Side-chain swaps in a nanobody against a Paenibacillus PilZ domain protein

The target is a PilZ domain-containing protein from Paenibacillus, and the chain used here may be one domain of it. The site combines beta strands, a helix and neighboring loops.

Target sequence: MLQERQHQITVSIRVMKIGELNIHGKSHSVTPLELLPSGLVFLCPWEIPIHTNVILGYEIDDNVDHILLSGRIESRGLFYGRQLYHTEFYTDGDKKTRIVGMLNRMMFGHNDSNKISLYN

Starting nanobody (VHH), 116 residues: QLQLVESGGGLVQAGGSMRLSCAASGTGPPYYWGWHRQAPGKQRELVALISIGRTYYDDSVKGRFTISRDNTKNTVYLQMNSLKVEDTAVYYCAAALGINIGGAYWGQGTQVTVSS

Predicted structure:
């Protein structure tokens, strides 16, 4: 008997470029704090250089959709002593719509059901 | 463990303004607030989202609606300006402690009706 799945959003990152150098960086899970169609805020245990042109690849999944995209780090700060990154996506209209879909599923649960249960 | 109470809906003429409020009680301040709406015969859709420092708006409301929060009152607001008949819907506030923390909590909904 399978447990019911929550629409949890998982995020993995990898470094794709440093300056003009293409990197095949290892994928690392990170803790997302905020996801918007334009970008992501996440916690990461290590310092990623913010004064170097660094391009990250993102893998964002919620058990319904799996989105691959890239973007740049906008800024770095601290959140309760951990490294906090504000990033911006290189996106198009399709990927923005899919990110909104993920947010809707997180807020409503499984939002395409014709037999929707009421929640408080 | 979070209870949300909405207020501020009602009837308004097209071109008018309205402000919705939603106050939370219970455990800790939400990190993440949203306003959704559901028009007759349509699915509930995200209208606006606010985190600690960033906002998002659906294209249909961008420039007309403003989401804001007051953490001292544990309250989120939706200021709706230049209202159109197509903004008619039941508006719901939502809150989450974090993206993957406990799912979303919802208010009861408040009707906004825009007449021409």
């Amino acid at each position: 008997m399978l447990q019911e799945r929550q629409h949890q959003i998982t995020v993995s990152i990898r470094v794709m470029k440093i300056g003009e150098l293409n990197i095949h960086g290892k994928s690392h899970s990170v803790t997302p704090l905020e996801l918007l169609p334009s970008g992501l805020v996440f916690l990461c245990p290590w310092e990623i250089p913010i004064h170097t042109n660094v391009i990250l690849g993102y893998e964002i999944d919620d058990n319904v959709d799996h989105i691959l995209l890239s973007g740049r780090i906008e800024s770095r700060g601290l959140f309760y002593g951990r490294q906090l990154y504000h990033t911006e996506f290189y996106t198009d209209g399709d990927k923005k719509t899919r990110i909104v879909g993920m947010l809707n599923r997180m807020m409503f649960g499984h939002n395409d059901s014709n037999k929707i249960s009421l929640y408080n | 463990q979070l209870q949300l109470v909405e207020s501020g809906g009602g009837l308004v003429q097209a071109g008018g303004s309205m402000r919705l409020s939603c106050a939370a009680s219970g455990t800790g301040p939400p990190y993440y607030w949203g306003w959704h709406r559901q028009a007759p015969g349509k699915q509930r859709e995200l209208v606006a989202l606010i985190s600690i420092g960033r906002t998002y708006y659906d294209d249909s409301v961008k420039g007309r609606f403003t989401i804001s929060r007051d953490n001292t009152k544990n309250t989120v607001y939706l200021q709706m300006n230049s209202l159109k008949v197509e903004d008619t819907a039941v508006y719901y506030c939502a809150a989450a402690l974090g993206i993957n923390i406990g799912g979303a909590y919802w208010g009861q909904g408040t009707q906004v009706t825009v007449s021409s």

All structures and effects on binding here are computed estimates, and none has been tested by experiment. Each round makes one or two swaps in the parent sequence, the best design up to that point, and is compared with it. Residues are numbered sequentially along each chain, without an antibody numbering scheme.

Round 1. Ile99Leu/Ala104Met, both in CDR3, scores about level with the parent sequence, which is kept. Ile99 lies against target Pro32, Glu34, Leu35 and Met106, while leucine retains only Pro32 and Met106. Met104 keeps alanine's contact with target Met107, reaches Met106 and forms a backbone hydrogen bond with Gln3. The pose shifts, bringing binder Tyr105 to target Leu2 and parting binder Tyr32 from target Met106. Gains and losses may cancel.

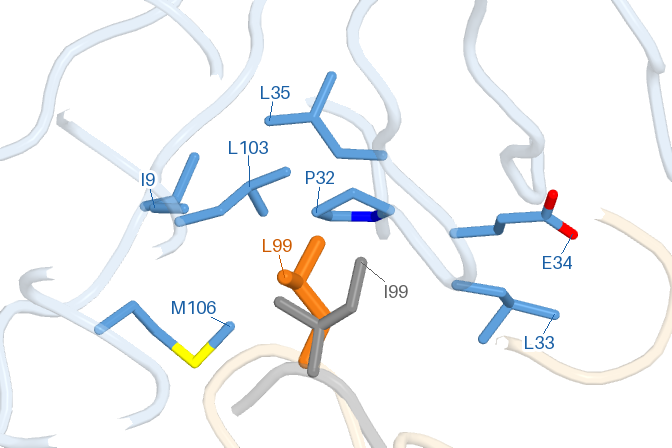
Ile99Leu, with the old side chain in gray, the new one in orange and target residues, including Pro32, Glu34, Leu35 and Met106, in blue. Dashes in these pictures mark polar contacts in a single prediction; the text goes by what most predictions agree on, which may be fewer bonds.

Round 2. Asn100Met/Ala104Tyr, again in CDR3, ranks lower. In the parent, Asn100 rests on target Gln8 and hydrogen-bonds to the backbone of Ile9, while binder Ala104 meets target Met107. The variant cannot be placed reliably. Methionine lacks asparagine's polar amide and tyrosine needs far more room than alanine, so either swap could be responsible.

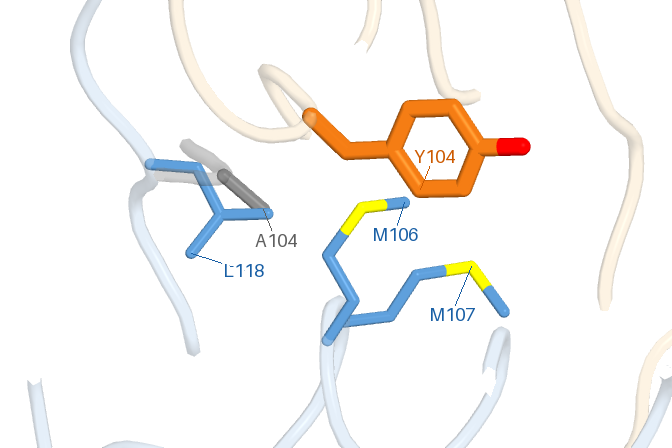
Ala104Tyr beside target Met106, Met107 and Leu118.

Round 3. Tyr56Phe/Tyr105His leaves the ranking essentially unchanged and is not kept. In CDR2, Phe56 covers target Pro37 and Val100 just as tyrosine does, suggesting that the ring matters more than the hydroxyl on this nonpolar patch. In CDR3, Tyr105 has no consistent partner and histidine only grazes target Phe108. Binder Ile99 also loses contact with target Met106.

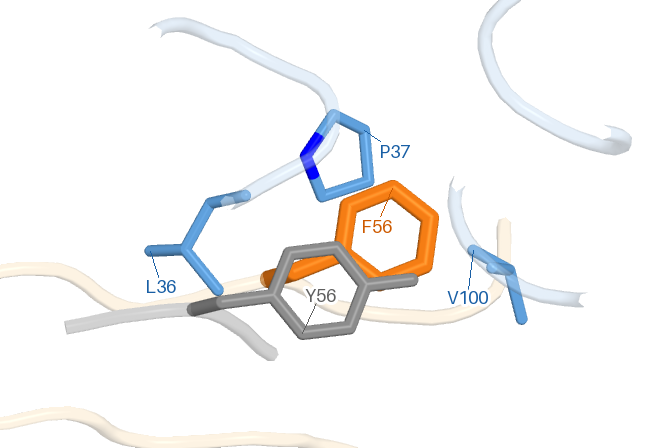
Tyr56Phe with target Leu36, Pro37 and Val100.

Round 4. Leu49Thr, in CDR2, is predicted to destabilize the complex. Leucine sits against Leu103 on the target helix, and with threonine no dependable binding arrangement emerges. A shorter, more polar side chain probably covers this hydrophobic surface poorly.

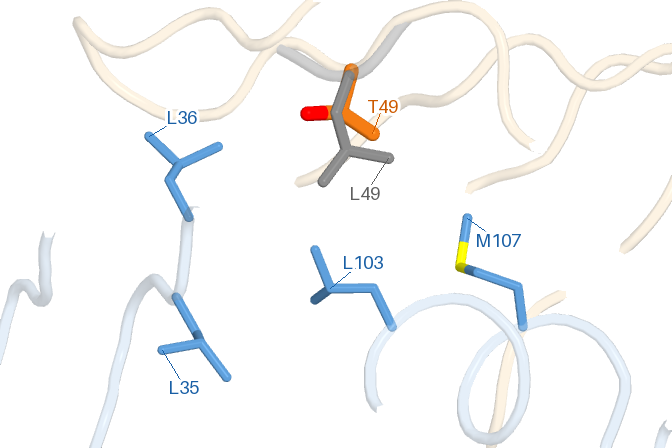
Leu49Thr, with the variant overlaid on the parent's pose, near target Leu35, Leu36, Leu103 and Met107.

Round 5. The CDR2 pair Leu49Met/Ser51Asn scores below the parent sequence. It alters both the contact with target Leu103 and the serine that touches and hydrogen-bonds to target Glu34. The variant's position is too uncertain to assign new contacts. Asparagine can also donate a hydrogen bond, but its extra length may not suit the spacing.

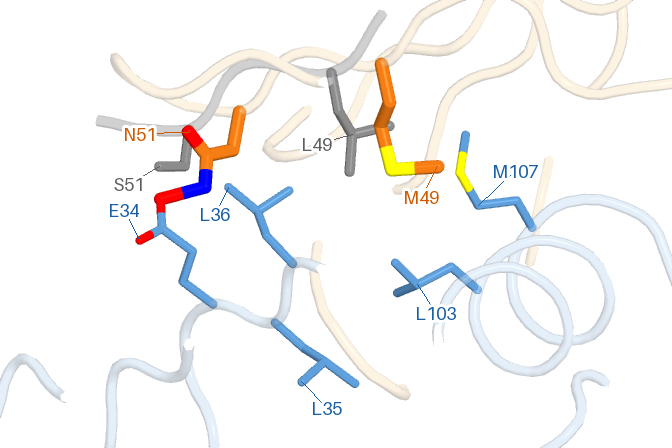
Leu49Met/Ser51Asn near target Glu34, Leu36 and Leu103.

Round 6. Ile99Trp/Asn100Thr, in CDR3, is inferior by the score. The parent uses these neighbors to span target Pro32, Glu34, Leu35 and Met106 and to bond to the target's Ile9 backbone. The variant yields no trustworthy pose. Tryptophan may be too bulky between strand and helix, or threonine too short for the hydrogen bond; the pair cannot separate these explanations.

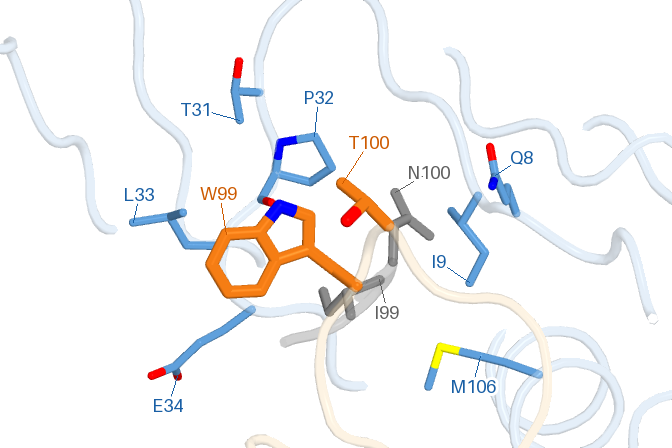
Ile99Trp/Asn100Thr among target Gln8, Ile9, Pro32, Glu34 and Met106.

Round 7. Ile99Leu alone ranks about even with the parent, so isoleucine stays. Leucine keeps target Pro32, Leu35 and Met106 and trades Glu34 for Leu33, while binder Tyr32 loses target Met106. This largely hydrophobic spot seems to accept either branching pattern in a side chain of this size.

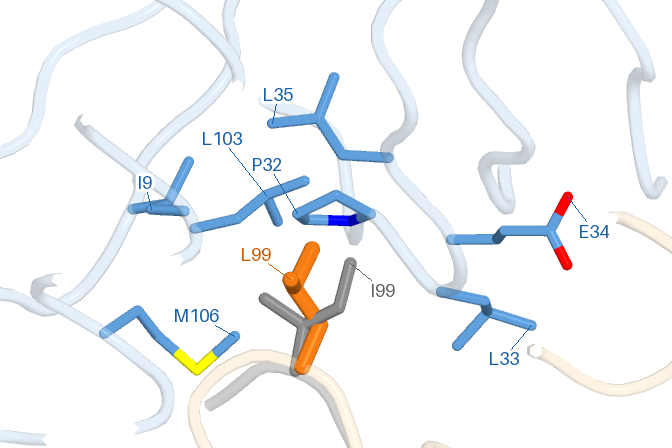
Ile99Leu against target Pro32, Leu33, Glu34, Leu35 and Met106.

Round 8. Leu49Met/Tyr105Phe makes no clear difference to the score and is set aside. Met49 preserves the contact with target Leu103 and adds Leu36. Binder position 105 remains without a regular partner, and Tyr32 again loses target Met106. Since methionine is tolerated here, Ser51Asn becomes the likelier cause of the drop in round 5.

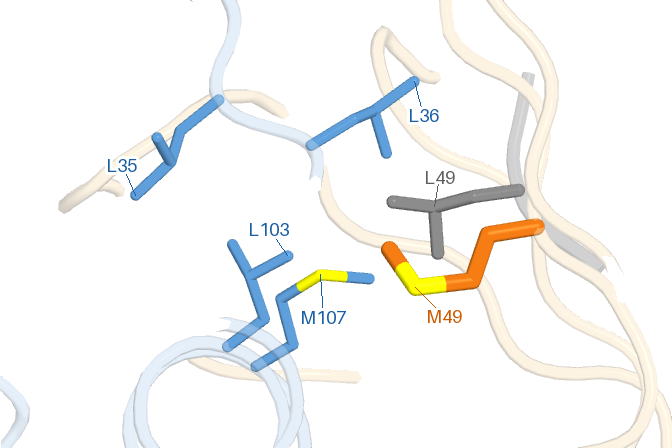
Leu49Met with target Leu35, Leu36, Leu103 and Met107.

Round 9. Pro29Phe, in CDR1, scores above the parent sequence and is carried forward. Neither residue makes a lasting contact with the target, and the only change elsewhere is that binder Tyr32 leaves target Met106. The contacts do not explain the gain. Removing proline's backbone restriction might let the loop settle differently.

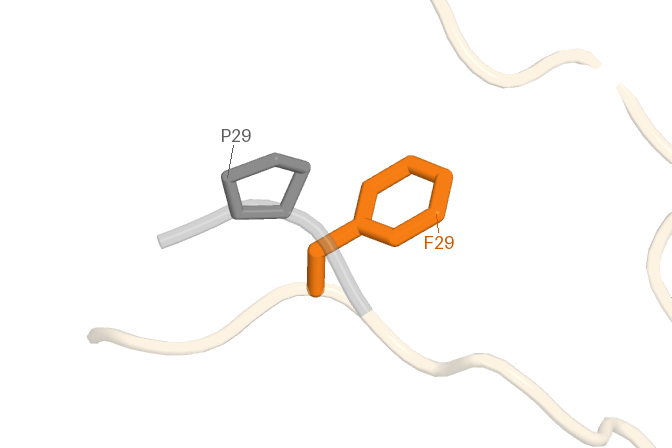
Pro29Phe, with no target residue near enough to be drawn.

Round 10. Gly53Val/Ile99Leu is predicted to stabilize the complex, and both swaps join Phe29 in the parent sequence. In CDR2, Val53 brushes target Glu34 and His86, where glycine has no steady contact. Leu99 keeps isoleucine's partners and adds target Leu33. The pose shifts so that target Phe108 gains binder Ala94 and Ala104 and loses framework Arg44. The neutral result of round 7 points toward valine as the cause, although valine is not tested alone.

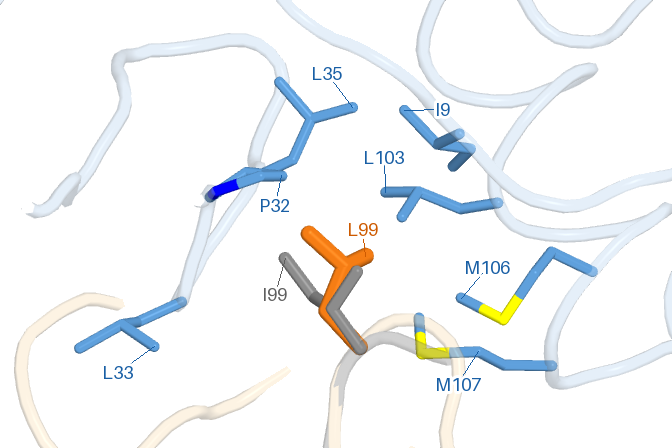
Ile99Leu surrounded by target Ile9, Pro32, Leu33, Leu35 and Met106.

Round 11. Asn100Lys ranks far lower. Asparagine fits against target Gln8 and Ile9 and hydrogen-bonds to the Ile9 backbone, whereas lysine only skims Gln6, Gln8 and Pro32. Binder Tyr32 and Ala94 also lose target Met107 and Phe108, respectively. A like-charge approach between binder Lys62 and target Lys96 disappears without rescuing the design. The target loop appears to suit a short amide that can meet its backbone.

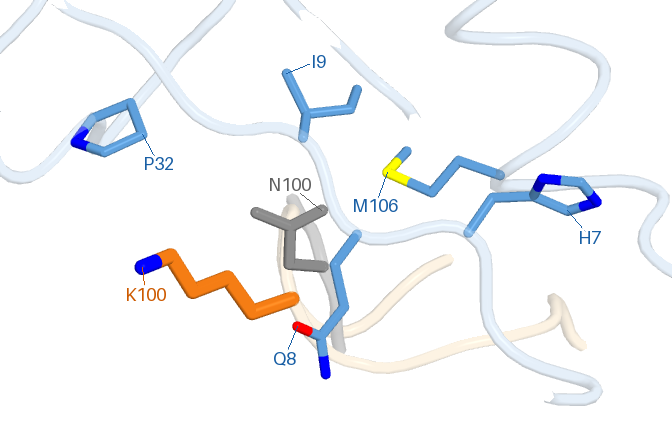
Asn100Lys beside target His7, Gln8, Ile9 and Pro32.

Round 12. With Leu49Phe/Tyr105Asp, the design scores far below the parent. In the current pose, Leu49 lies against target Leu36 and Phe108, and binder Tyr105 lightly touches target Lys115. The variant finds no reliable placement. Position 105 has tolerated other rings, but aspartate removes the ring and adds charge, while a rigid phenylalanine may crowd a space that accepted flexible methionine. Either could contribute.

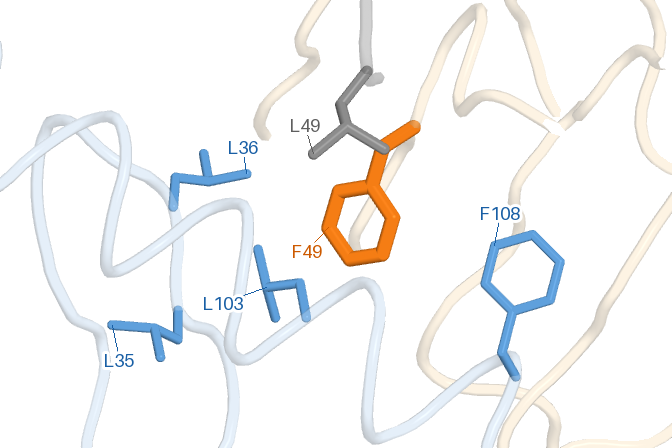
Leu49Phe near target Leu35, Leu36, Leu103 and Phe108.

Round 13. Gly103Asp/Ala104Asp, in CDR3, is predicted to destabilize the complex severely. Gly103 makes only glancing contact with target Met106, Met107 and Asn111. Binder Ala104 nestles against target Met107 and Phe108 and shares a backbone hydrogen bond with Met107. New contacts cannot be assigned with confidence. Burying a carboxylate at position 104 would plausibly be costly, though the swaps are not tested separately.

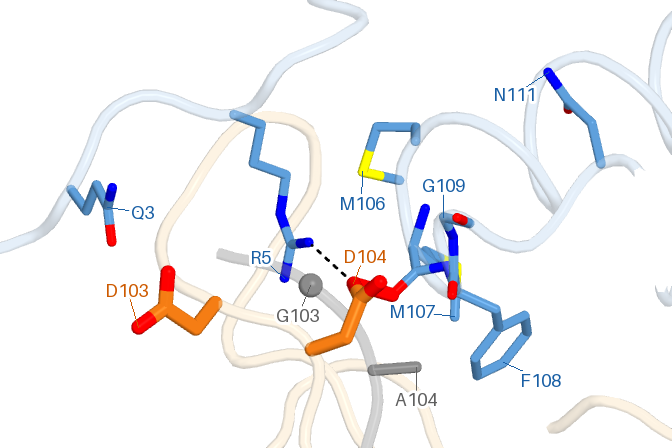
Gly103Asp/Ala104Asp with target Met106, Met107, Phe108 and Asn111.

Round 14. Tyr32Leu/Leu49Lys, spanning CDR1 and CDR2, is inferior to the parent by the score. Tyr32 normally contacts target Glu34 and Met107 and hydrogen-bonds to the Leu35 backbone, while binder Leu49 meets target Leu36 and Phe108. The variant adopts a different pose, with Leu32 on target Leu118 and Tyr119 and Lys49 bonded to the target's Leu118 backbone. Losing the tyrosine and bringing charge to a nonpolar patch may together disfavor the original arrangement.

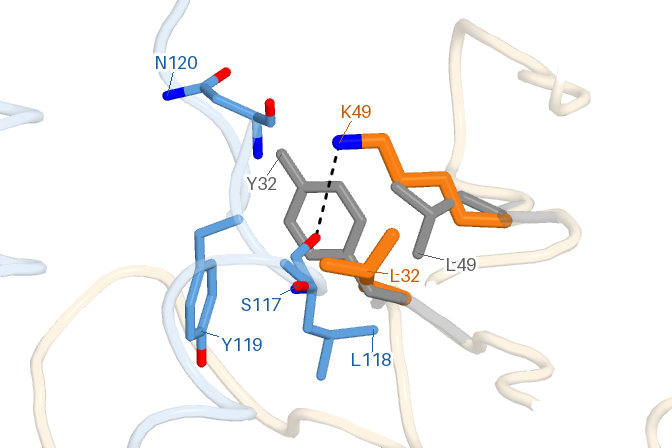
Tyr32Leu/Leu49Lys, with the parent overlaid on the new pose, beside target Ser117, Leu118, Tyr119 and Asn120.

Round 15. Tyr32Thr/Gly103Arg falls far lower in the ranking. Threonine gives up tyrosine's packing and backbone hydrogen bond for a faint contact with target Leu33. Arg103 touches and hydrogen-bonds to target Gln8, away from glycine's neighbors. As the pose shifts, binder Phe29 reaches target Phe79 and Tyr80, binder Tyr31 leaves target Glu34 for Leu33, and framework His36 loses a hydrogen bond to target Asn104. The new contacts apparently do not compensate. Removal of Tyr32, shared with round 14, is a reasonable suspect.

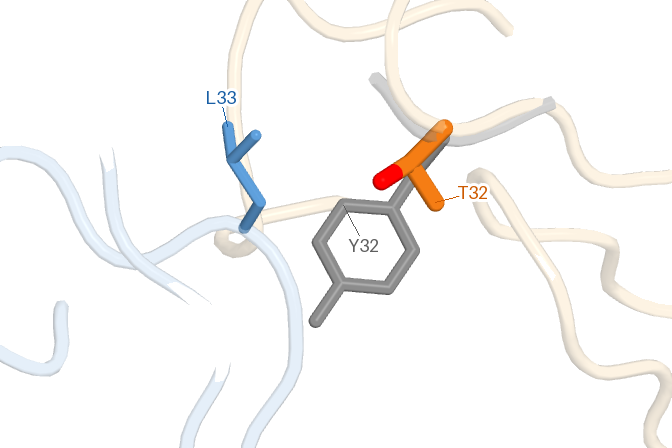
Tyr32Thr next to target Leu33, with the parent overlaid on the new pose.

Round 16. Leu99Ile/Gly103Glu ranks higher and becomes the parent sequence. The restored isoleucine keeps target Pro32, Leu33 and Met106, gains Ile9 and releases Glu34 and Leu35. Glu103 has glycine's light contacts plus one with target Asp112, and binder His36 loses its bond to target Asn104. These contacts offer no clear explanation, and glutamate forms no salt bridge. The earlier similarity of leucine and isoleucine hints at a role for Glu103 without isolating it.

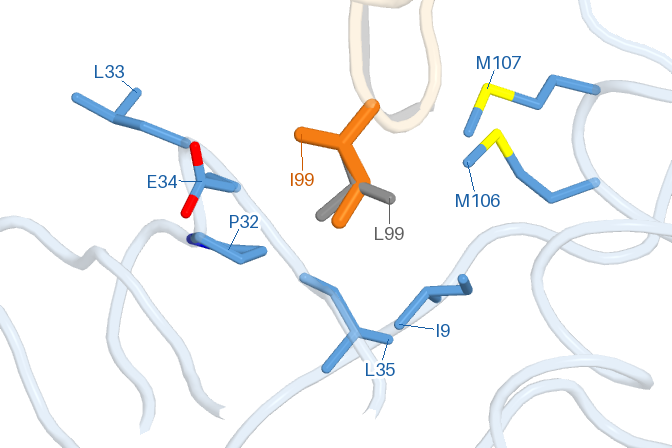
Leu99Ile among target Ile9, Pro32, Leu33, Glu34, Leu35 and Met106.

Round 17. Asn100Lys/Glu103Gly scores far below the new parent. Lysine rests on target Thr31, abandoning Gln8, Ile9 and the hydrogen bond to the Ile9 backbone. Gly103 replaces glutamate's slight contacts with a backbone hydrogen bond to target Met106. The result echoes round 11, so lysine probably accounts for much of the loss.

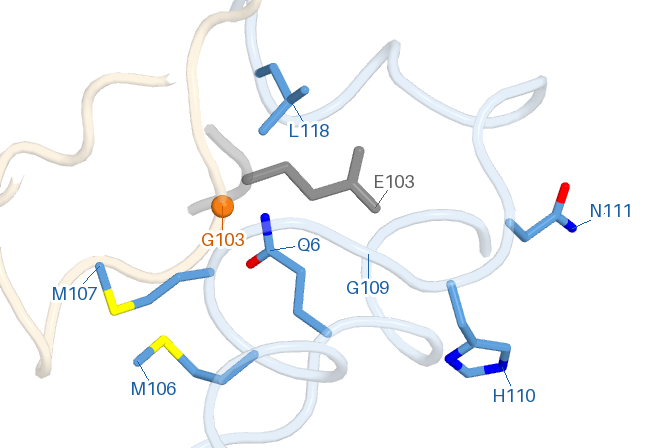
Glu103Gly near target Gln6, Met106, Met107 and Asn111.

Round 18. Tyr31Val/Glu103Gly is predicted to destabilize the complex. In CDR1, valine still touches target Glu34 but lacks tyrosine's hydrogen bond to it, and Gly103 only grazes target Met106 and Met107. Binder Ile52 and Val53 gain backbone hydrogen bonds to Glu34, while binder Tyr32 loses contact with it and Arg54 loses its bond to the target's Gly39 backbone. The rearranged polar network, the loss of Glu103 or both may be responsible.

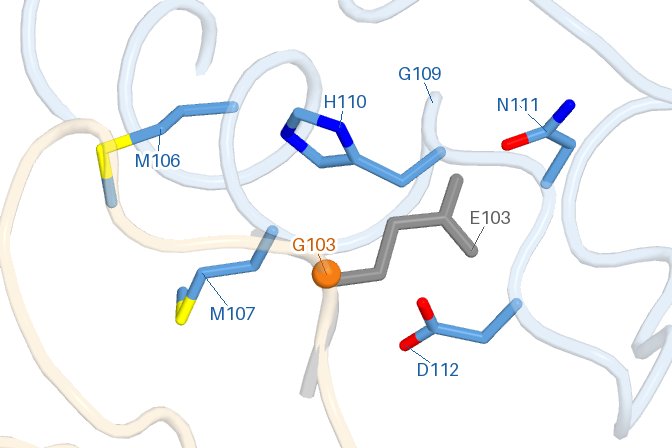
Glu103Gly with target Met106, Met107, Asn111 and Asp112.

The best design overall is that of round 16, which carries Pro29Phe/Gly53Val/Gly103Glu, with position 99 back at isoleucine. It ranks far higher than the start, and its predicted interface is moderately confident.

Final sequence: QLQLVESGGGLVQAGGSMRLSCAASGTGFPYYWGWHRQAPGKQRELVALISIVRTYYDDSVKGRFTISRDNTKNTVYLQMNSLKVEDTAVYYCAAALGINIGEAYWGQGTQVTVSS

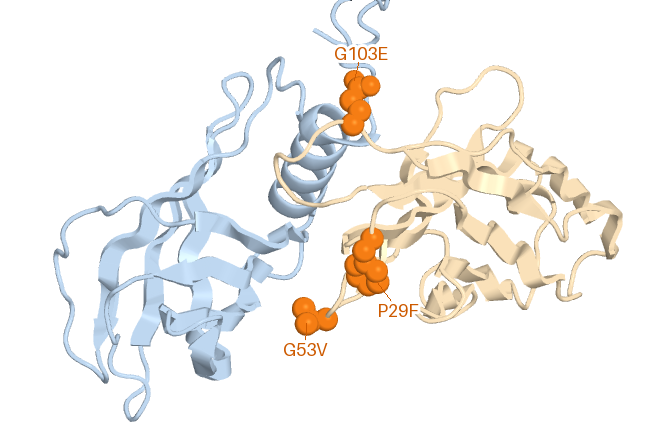
The whole final complex, with the target in pale blue, the binder in pale orange and the side chains that differ from the start as orange spheres.

Against this target, the predictions favor hydrophobic packing bordered by well-placed hydrogen bonds. Binder position 99 suits isoleucine or leucine between target Pro32 and Met106. Position 49 suits leucine against target Leu36 and Phe108, with methionine tolerated in the earlier pose, and position 56 takes an aromatic ring over target Pro37 and Val100. Binder His36, Ala94, Ala104 and Trp106 also gather around target Phe108.

Among polar contacts, the clearest preference is for Asn100 at the target's Ile9 backbone. The favored model also keeps binder Tyr32 bonded to the target's Leu35 backbone, and meets target Glu34 with hydrogen bonds from Tyr31 and Ser51 and a salt bridge from Arg54. Binder Phe29, Val53 and Glu103 accompany higher ranks despite little direct contact, and only Phe29 is tested alone.

The predictions argue most directly against lysine at binder position 100 and threonine at 49. On the weaker evidence of paired swaps, they also discourage replacing Tyr31, Tyr32 or Ser51, placing large aromatics at 49, 99 or 104, and bringing charge to the hydrophobic contacts at 49 and 104.